A phenylalanine on one helix of large ribosomal subunit protein uL13 offers a binder a broad aromatic face. It marks one side of a site that runs past a small hydrophobic patch to an arginine and a methionine.

Target: MPTYTPKAGDTTRSWYVIDASDVVLGRLASAAATLLRGKHKPTFTPNVDGGDFVIVINADKIAVSGDKLTKKFAYRHSGYPGGLRKRTIGELLEKHPTRVVENAIIGMLPHNKLGRQIQKKLKVYAGPDHPHAAQQPIPFEIKQVAQ

Starting binder, a three-helix minibinder: DDEDFIYFLFIIIAELIEIVEEDDFDEDEYELYYEVLNRYFDKAEKLIEEIKDYDDREYYQYLAKKLKELYKKLQQ

A model of the two together, with the target as the first chain:
Amino acid sequence: MPTYTPKAGDTTRSWYVIDASDVVLGRLASAAATLLRGKHKPTFTPNVDGGDFVIVINADKIAVSGDKLTKKFAYRHSGYPGGLRKRTIGELLEKHPTRVVENAIIGMLPHNKLGRQIQKKLKVYAGPDHPHAAQQPIPFEIKQVAQ
Amino acid sequence: DDEDFIYFLFIIIAELIEIVEEDDFDEDEYELYYEVLNRYFDKAEKLIEEIKDYDDREYYQYLAKKLKELYKKLQQ
């Protein structure tokens, strides 16, 4: 006779795959964080990791739109003594596309022990392939009008 | 690389502000974006406090101030 209360880990975790091609980074990061935290689920509890696994593919093809505002203000300070030497977002994307996407998503998670657990469910790949076919990930489309 | 991270953080903040400005969301969607923006600003402000170079810290304080001004206009 089952008398046990379900544990926090009893929720079924889905696997989602998001194609980053031509998706604005901020929109992708917000959607991925929502899935990772489980905020899309009616059972969401903010102190429990009830979220899903998220695969991001084509991270090297991510779109970035916020560069204009930051350049506008940074340009006014470009000759400032002791100013920062800045990599452009384009240079970071050429060298470390998965790191850029990962950092954007992780930055939207809680910065505590729970957030570090949640981020382990994030899998980011630069190209179109990933090794998780056995998990039968569900394609997730991010609605946007970027471009 | 800590300097790359804080600059990158402000790129994302700026993107989120632009998304909220451009799109028509329902009230629940706006609340979600505002929650994320608030968390992102909090993280950025904490990282700014850790910057040892005075000129670099002042620069990011200035950038945060300007972006926060834009953000507050969206919330009105």

All structures and outcomes here are computed, with each mutation's effect inferred from the predicted complex and nothing measured.

Binder helix 1 crosses the middle of the site, with F8 against target V100, N103 and A104, and E15 hydrogen-bonded to the backbone of target G26 and S65. In the following loop, D23 pairs with target R27. Helix 2 meets target M108, while helix 3 covers target L69 and that phenylalanine, F73. Mutations always refer to the binder.

## Variant 1

Here Y7->A + E69->A raises predicted binding, and both mutations are carried forward. Y7, in helix 1, only grazes target D67 and R87, and alanine still brushes R87. Position 69, in helix 3, has no lasting target contact either way. Binder I11 gains target G66 and Y59 gains target Y80, while E18 loses target L69. Removing a marginal ring may let the helices settle, though the two mutations are not separated.

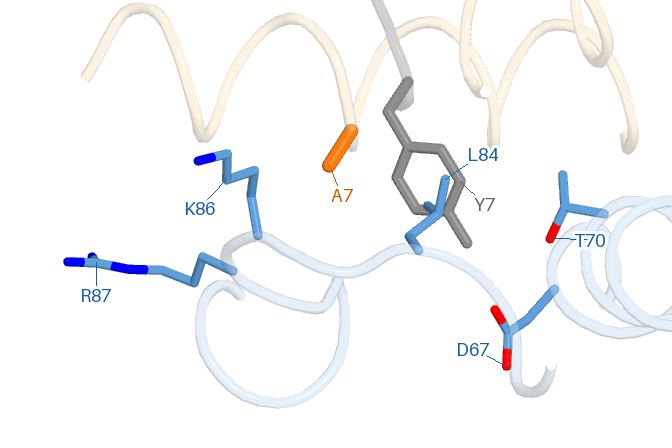
Y7->A near target D67, T70 and R87, with the old side chain gray, the new one orange and target residues blue. Throughout, dashed lines are the polar contacts of just the one model drawn; the discussion ignores those that don't recur across predictions.

## Variant 2

When R39->K + L67->H is introduced into the running best, predicted binding declines sharply, with no reliable docking. R39, in helix 2, hydrogen-bonds to target H111 and the G107 backbone, an arrangement that shorter lysine may not reproduce. L67, in helix 3, rests on target L69 and F73, a greasy setting for polar histidine. Either could be responsible.

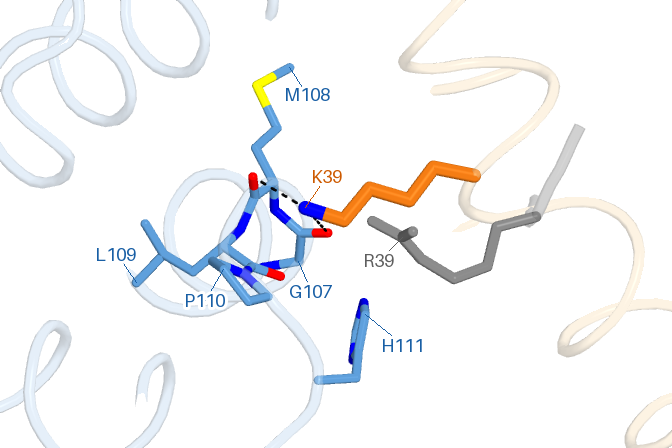
R39->K beside target G107, M108 and H111.

## Variant 3

Computed for D4->E + A14->I: weaker binding, and an uncertain pose. D4 lies against target L92 and forms a salt bridge with R87; glutamate keeps the charge but moves it outward. A14 sits against target G66 and L69, where branched isoleucine may not fit.

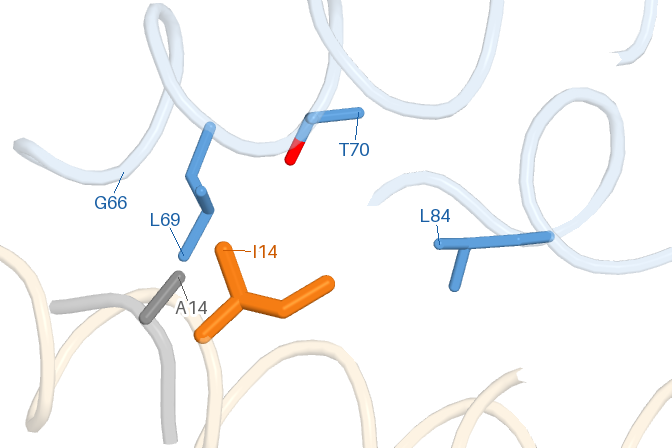
A14->I facing target G66, L69 and T70.

## Variant 4

Here Y62->N lowers predicted binding. The tyrosine in helix 3 stacks against target F73 and H77, whereas asparagine merely skims Y75. Binder D56 finds a salt bridge to target R76, but I11, Y33 and Y59 each give up a contact. A small amide apparently cannot replace the ring's surface.

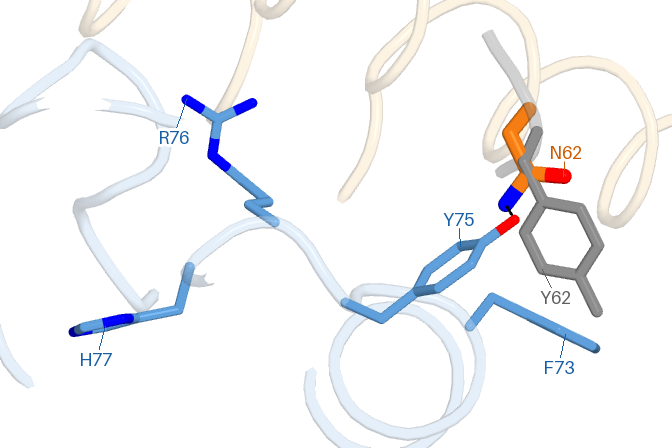
Y62->N near target F73, Y75 and H77.

## Variant 5

When E15->Q + Y59->L is introduced, predicted binding declines steeply and the binder has no clear placement. E15 accepts hydrogen bonds from the backbone of target G26 and S65, which neutral glutamine would probably do less well. Y59 spans target A74, H77, Y80 and L84, a wide area for leucine to cover.

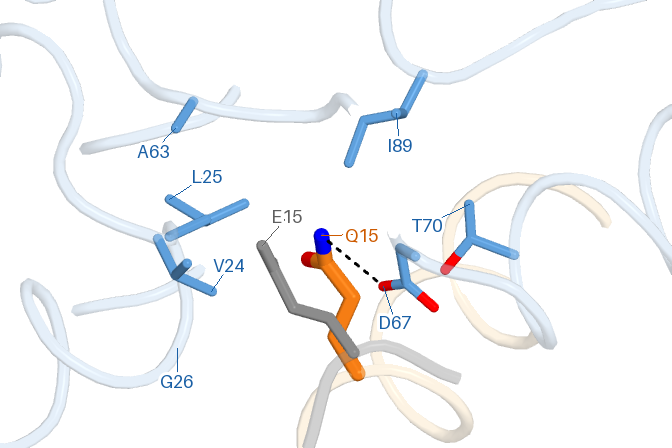
E15->Q near target V24, L25 and G26.

## Variant 6

Computed for F10->Y: much weaker binding, without a dependable pose. F10, in helix 1, makes only glancing contact with target T70, so the contacts do not explain why an added hydroxyl costs so much.

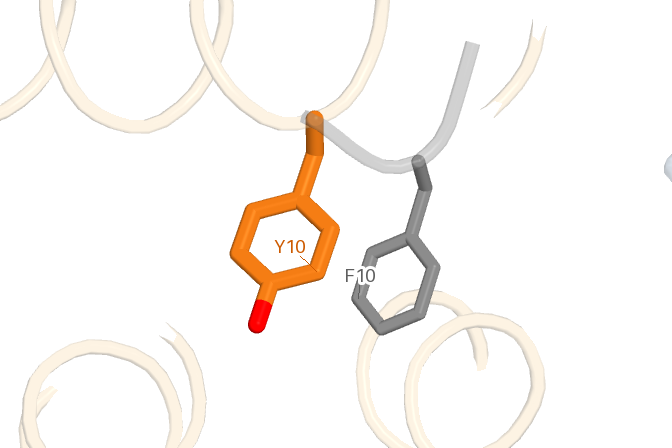
F10->Y, with no target residue close enough to be drawn.

## Variant 7

Here F8->Y + E15->R lowers predicted binding greatly, leaving the docking unresolved. Tyrosine brings a hydroxyl to the largely nonpolar patch at target V100, N103 and A104. Arginine puts a long, positive hydrogen-bond donor where E15 accepts bonds from the target backbone. Both are plausible mismatches.

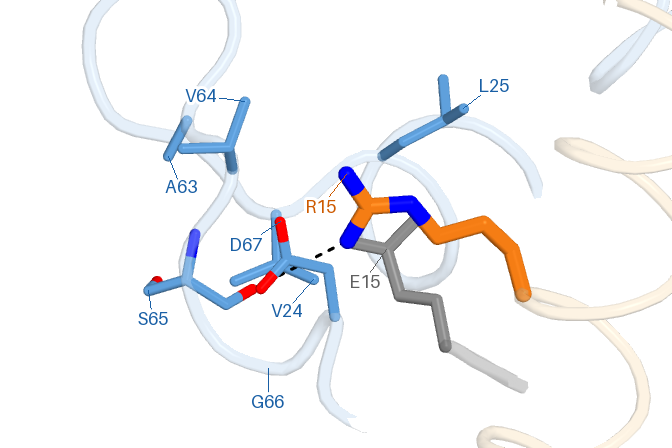
E15->R beside target V24, S65 and G66.

## Variant 8

When D23->W + L67->F is introduced, predicted binding declines markedly, and no convincing complex forms. Tryptophan cannot make D23's salt bridge to target R27. Phenylalanine keeps position 67 hydrophobic but may crowd target L69 and F73.

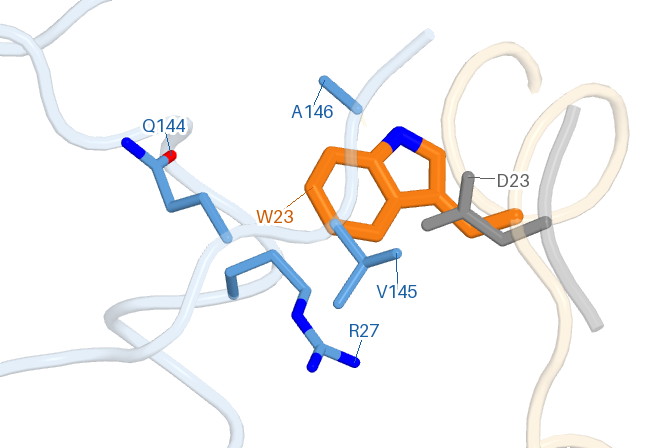
D23->W near target R27 and V145.

## Variant 9

Computed for I19->E + Y33->S: far weaker binding, with the pose in doubt. I19 lies on target G26 and R27, and glutamate gives up that nonpolar cover, even if it could pair with the arginine. Y33, in helix 2, hydrogen-bonds to target S30 and leans on M108. Serine keeps a hydroxyl but probably lacks the reach.

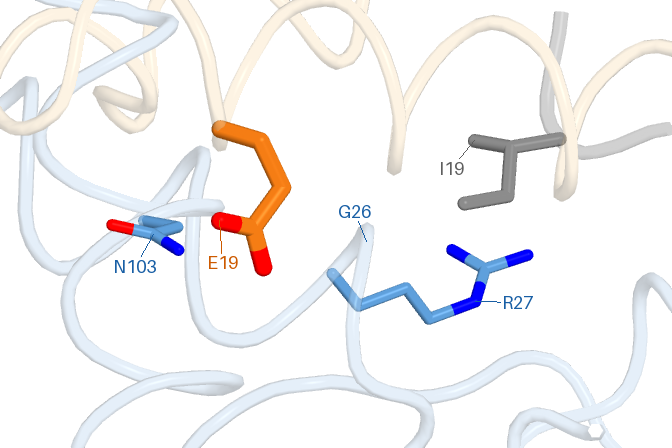
I19->E, laid onto the earlier design's pose, with target G26, R27 and N103.

## Variant 10

Here L32->I + Y62->T + L67->V lowers predicted binding severely, and the binder is not reliably placed. L32 touches target M108, while Y62 and L67 flank target F73. All three replacements are beta-branched, which suits helices less well and shortens their reach. Losing the Y62 ring fits variant 4, though its share here is unknown.

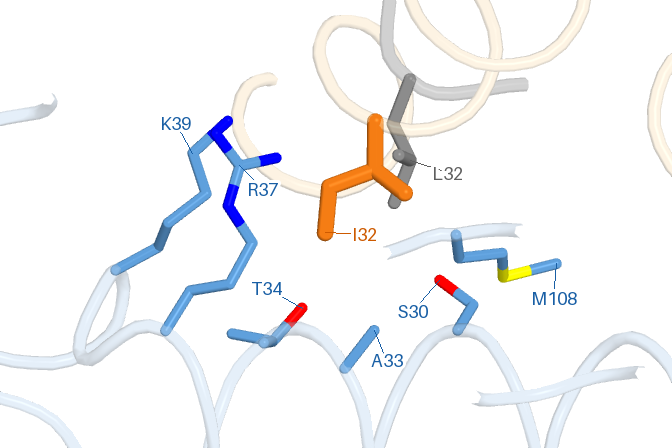
L32->I near target S30, T34 and M108.

## Variant 11

When I19->Y + Y59->V + L70->I is introduced, predicted binding declines heavily, with no trustworthy pose. Tyrosine may be too bulky over target G26 and R27, and valine too small for Y59's place between target A74, H77, Y80 and L84. Isoleucine also reshapes the side chain meeting target L69 and F73.

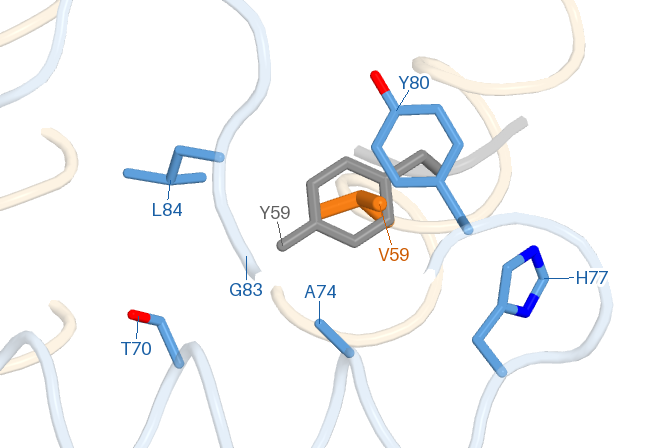
Y59->V, laid onto the earlier design's pose, with target A74, H77, Y80 and L84.

## Variant 12

Computed for D23->N: weaker binding, and no settled docking. Asparagine has nearly the shape of aspartate but no charge, so the lost salt bridge to target R27 is the likely cause.

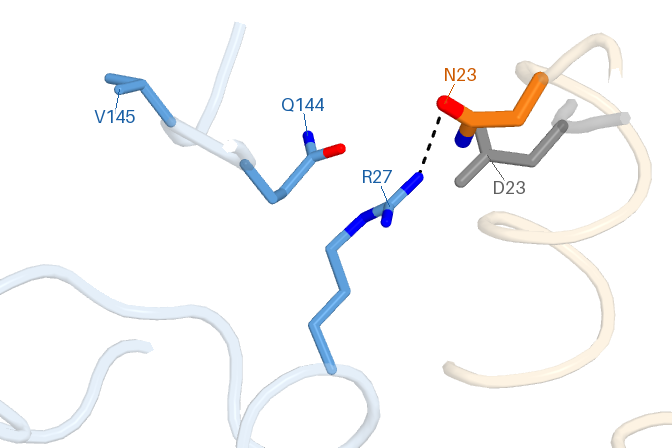
D23->N near target R27, Q144 and V145.

## Variant 13

Here D23->E raises predicted binding, and the mutation joins the running best. The salt bridge to target R27 survives, and the extra methylene may let the loop make it more comfortably. Binder F8 gains target L25, while Y59 and Y60 leave target L84 and Y33 no longer packs against target S30. Taken with the asparagine result, this suggests that both charge and length matter.

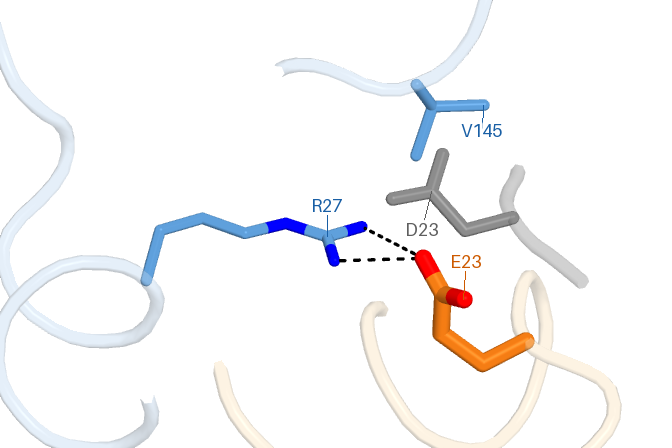
D23->E with target R27 and V145.

## Variant 14

When D4->E + F8->H is introduced, predicted binding declines sharply and the pose becomes unreliable. D4 now pairs with target K95, and F8 sits among target L25, V100, N103 and A104. Histidine, like tyrosine earlier, makes that ring more polar. Glutamate at position 4 also accompanied an earlier loss, but neither position is changed alone.

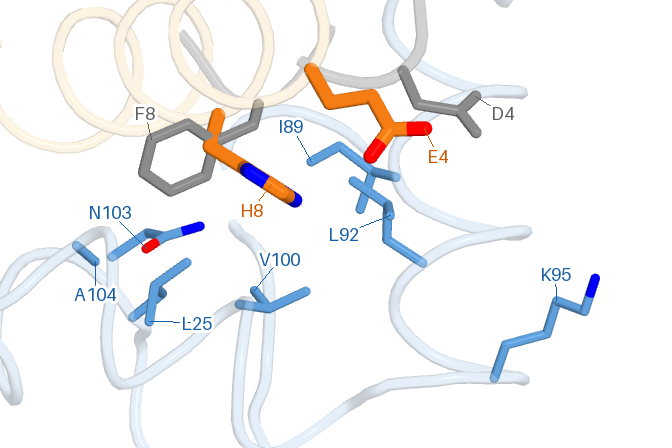
F8->H + D4->E with target L25, L92, K95, V100 and A104.

## Variant 15

Computed for E22->T + R39->N: much weaker binding. Threonine, at the end of helix 1, loses E22's salt bridge to target R27. Asparagine still touches target H111 but drops R39's hydrogen bond to the G107 backbone. Binder D56 also loses its pairing with target R85, and Y59 shifts from target Y80 to L84. New packing by F8 and Y33 apparently cannot offset the lost polar links.

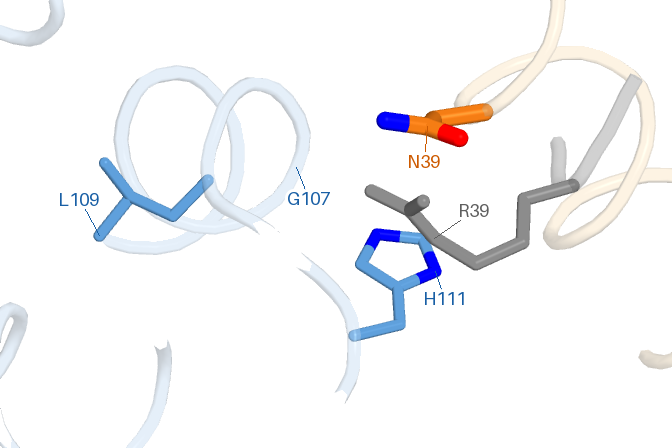
R39->N beside target G107, L109 and H111.

## Variant 16

Here Y33->Q lowers predicted binding greatly, leaving no credible pose. Tyrosine offers a hydrogen bond to target S30 and a ring against M108. Glutamine can hydrogen-bond but, like serine, lacks the rigid aromatic surface, which seems to be important here.

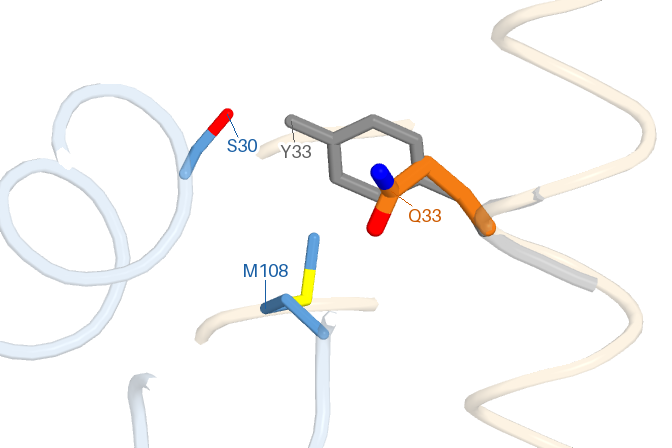
Y33->Q, laid onto the earlier design's pose, with target S30 and M108.

## Variant 17

When I11->S + A14->D + E15->P is introduced, predicted binding declines steeply, with no defined docking. Serine gives up I11's hydrophobic contact with target V64 and I89, and aspartate puts a charge against target L69. Proline removes the carboxylate that engages the target backbone and probably distorts helix 1.

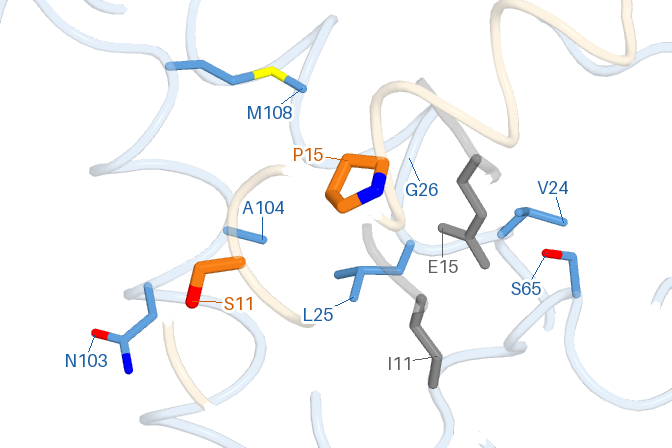
E15->P + I11->S near target V24, L25, G26 and S65.

## Variant 18

Computed for I12->M + L32->M + V36->T: much tighter binding, and all three are kept. M12 retains target L25 and also reaches A104. L32 had only brushed target R37 and M108, whereas M32 lies against S30 and M108. T36 stays on target M108, as valine did. Binder E23, Y33 and Y40 gain packing on target R27, S30 and G107 respectively, while F8, I11 and L16 each shed a contact. Long, flexible methionines may fill the surface better, but no single mutation can be credited.

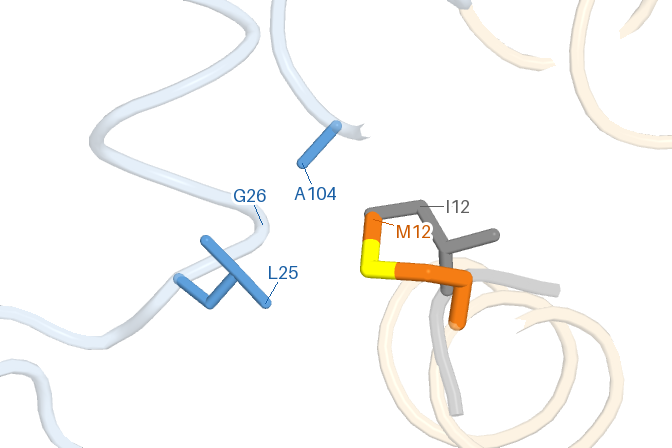
I12->M with target L25, G26 and A104.

## What the target wants

The best design overall is variant 18, carrying Y7->A + I12->M + D23->E + L32->M + V36->T + E69->A. Its modelled interface is confident, and its predicted binding is far better than that of the start.

Final binder: DDEDFIAFLFIMIAELIEIVEEEDFDEDEYEMYYETLNRYFDKAEKLIEEIKDYDDREYYQYLAKKLKALYKKLQQ

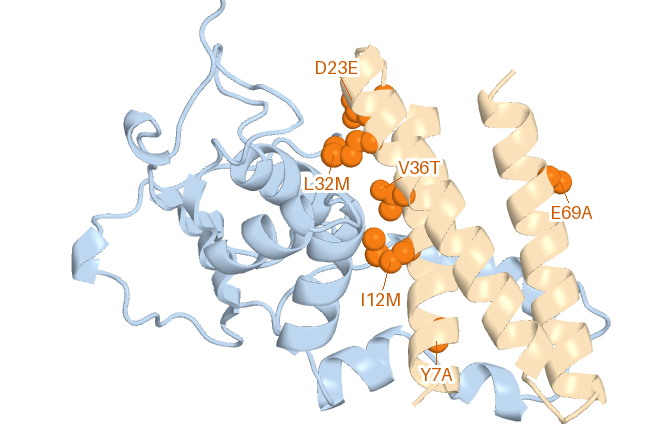
The final complex, with the target pale blue, the binder pale orange and side chains that differ from the start as orange spheres.

The predictions favor a nonpolar face on binder helix 1: F8 and M12 over target L25, V100 and A104, I11 and a small A14 by target G66, and I19 over target G26. Within that face, E15 supplies a carboxylate to the target backbone. Target R27 is best met by acids, with E22 alongside a position 23 that prefers glutamate to aspartate or asparagine.

On helix 2, they favor M32, Y33 and T36 around target M108, with R39 reaching target G107 and H111. On helix 3, they favor aromatic Y59 and Y62 along target F73 to Y80, and leucines 67 and 70 on target L69 and F73.

Single mutations argue most directly against removing the rings at binder positions 33 and 62, neutralizing position 23, or adding a hydroxyl to F10. More polar rings at 8, bulk or charge at 14, and replacements for E15, R39 or L67 also fare poorly in the predictions, though only ever alongside other mutations.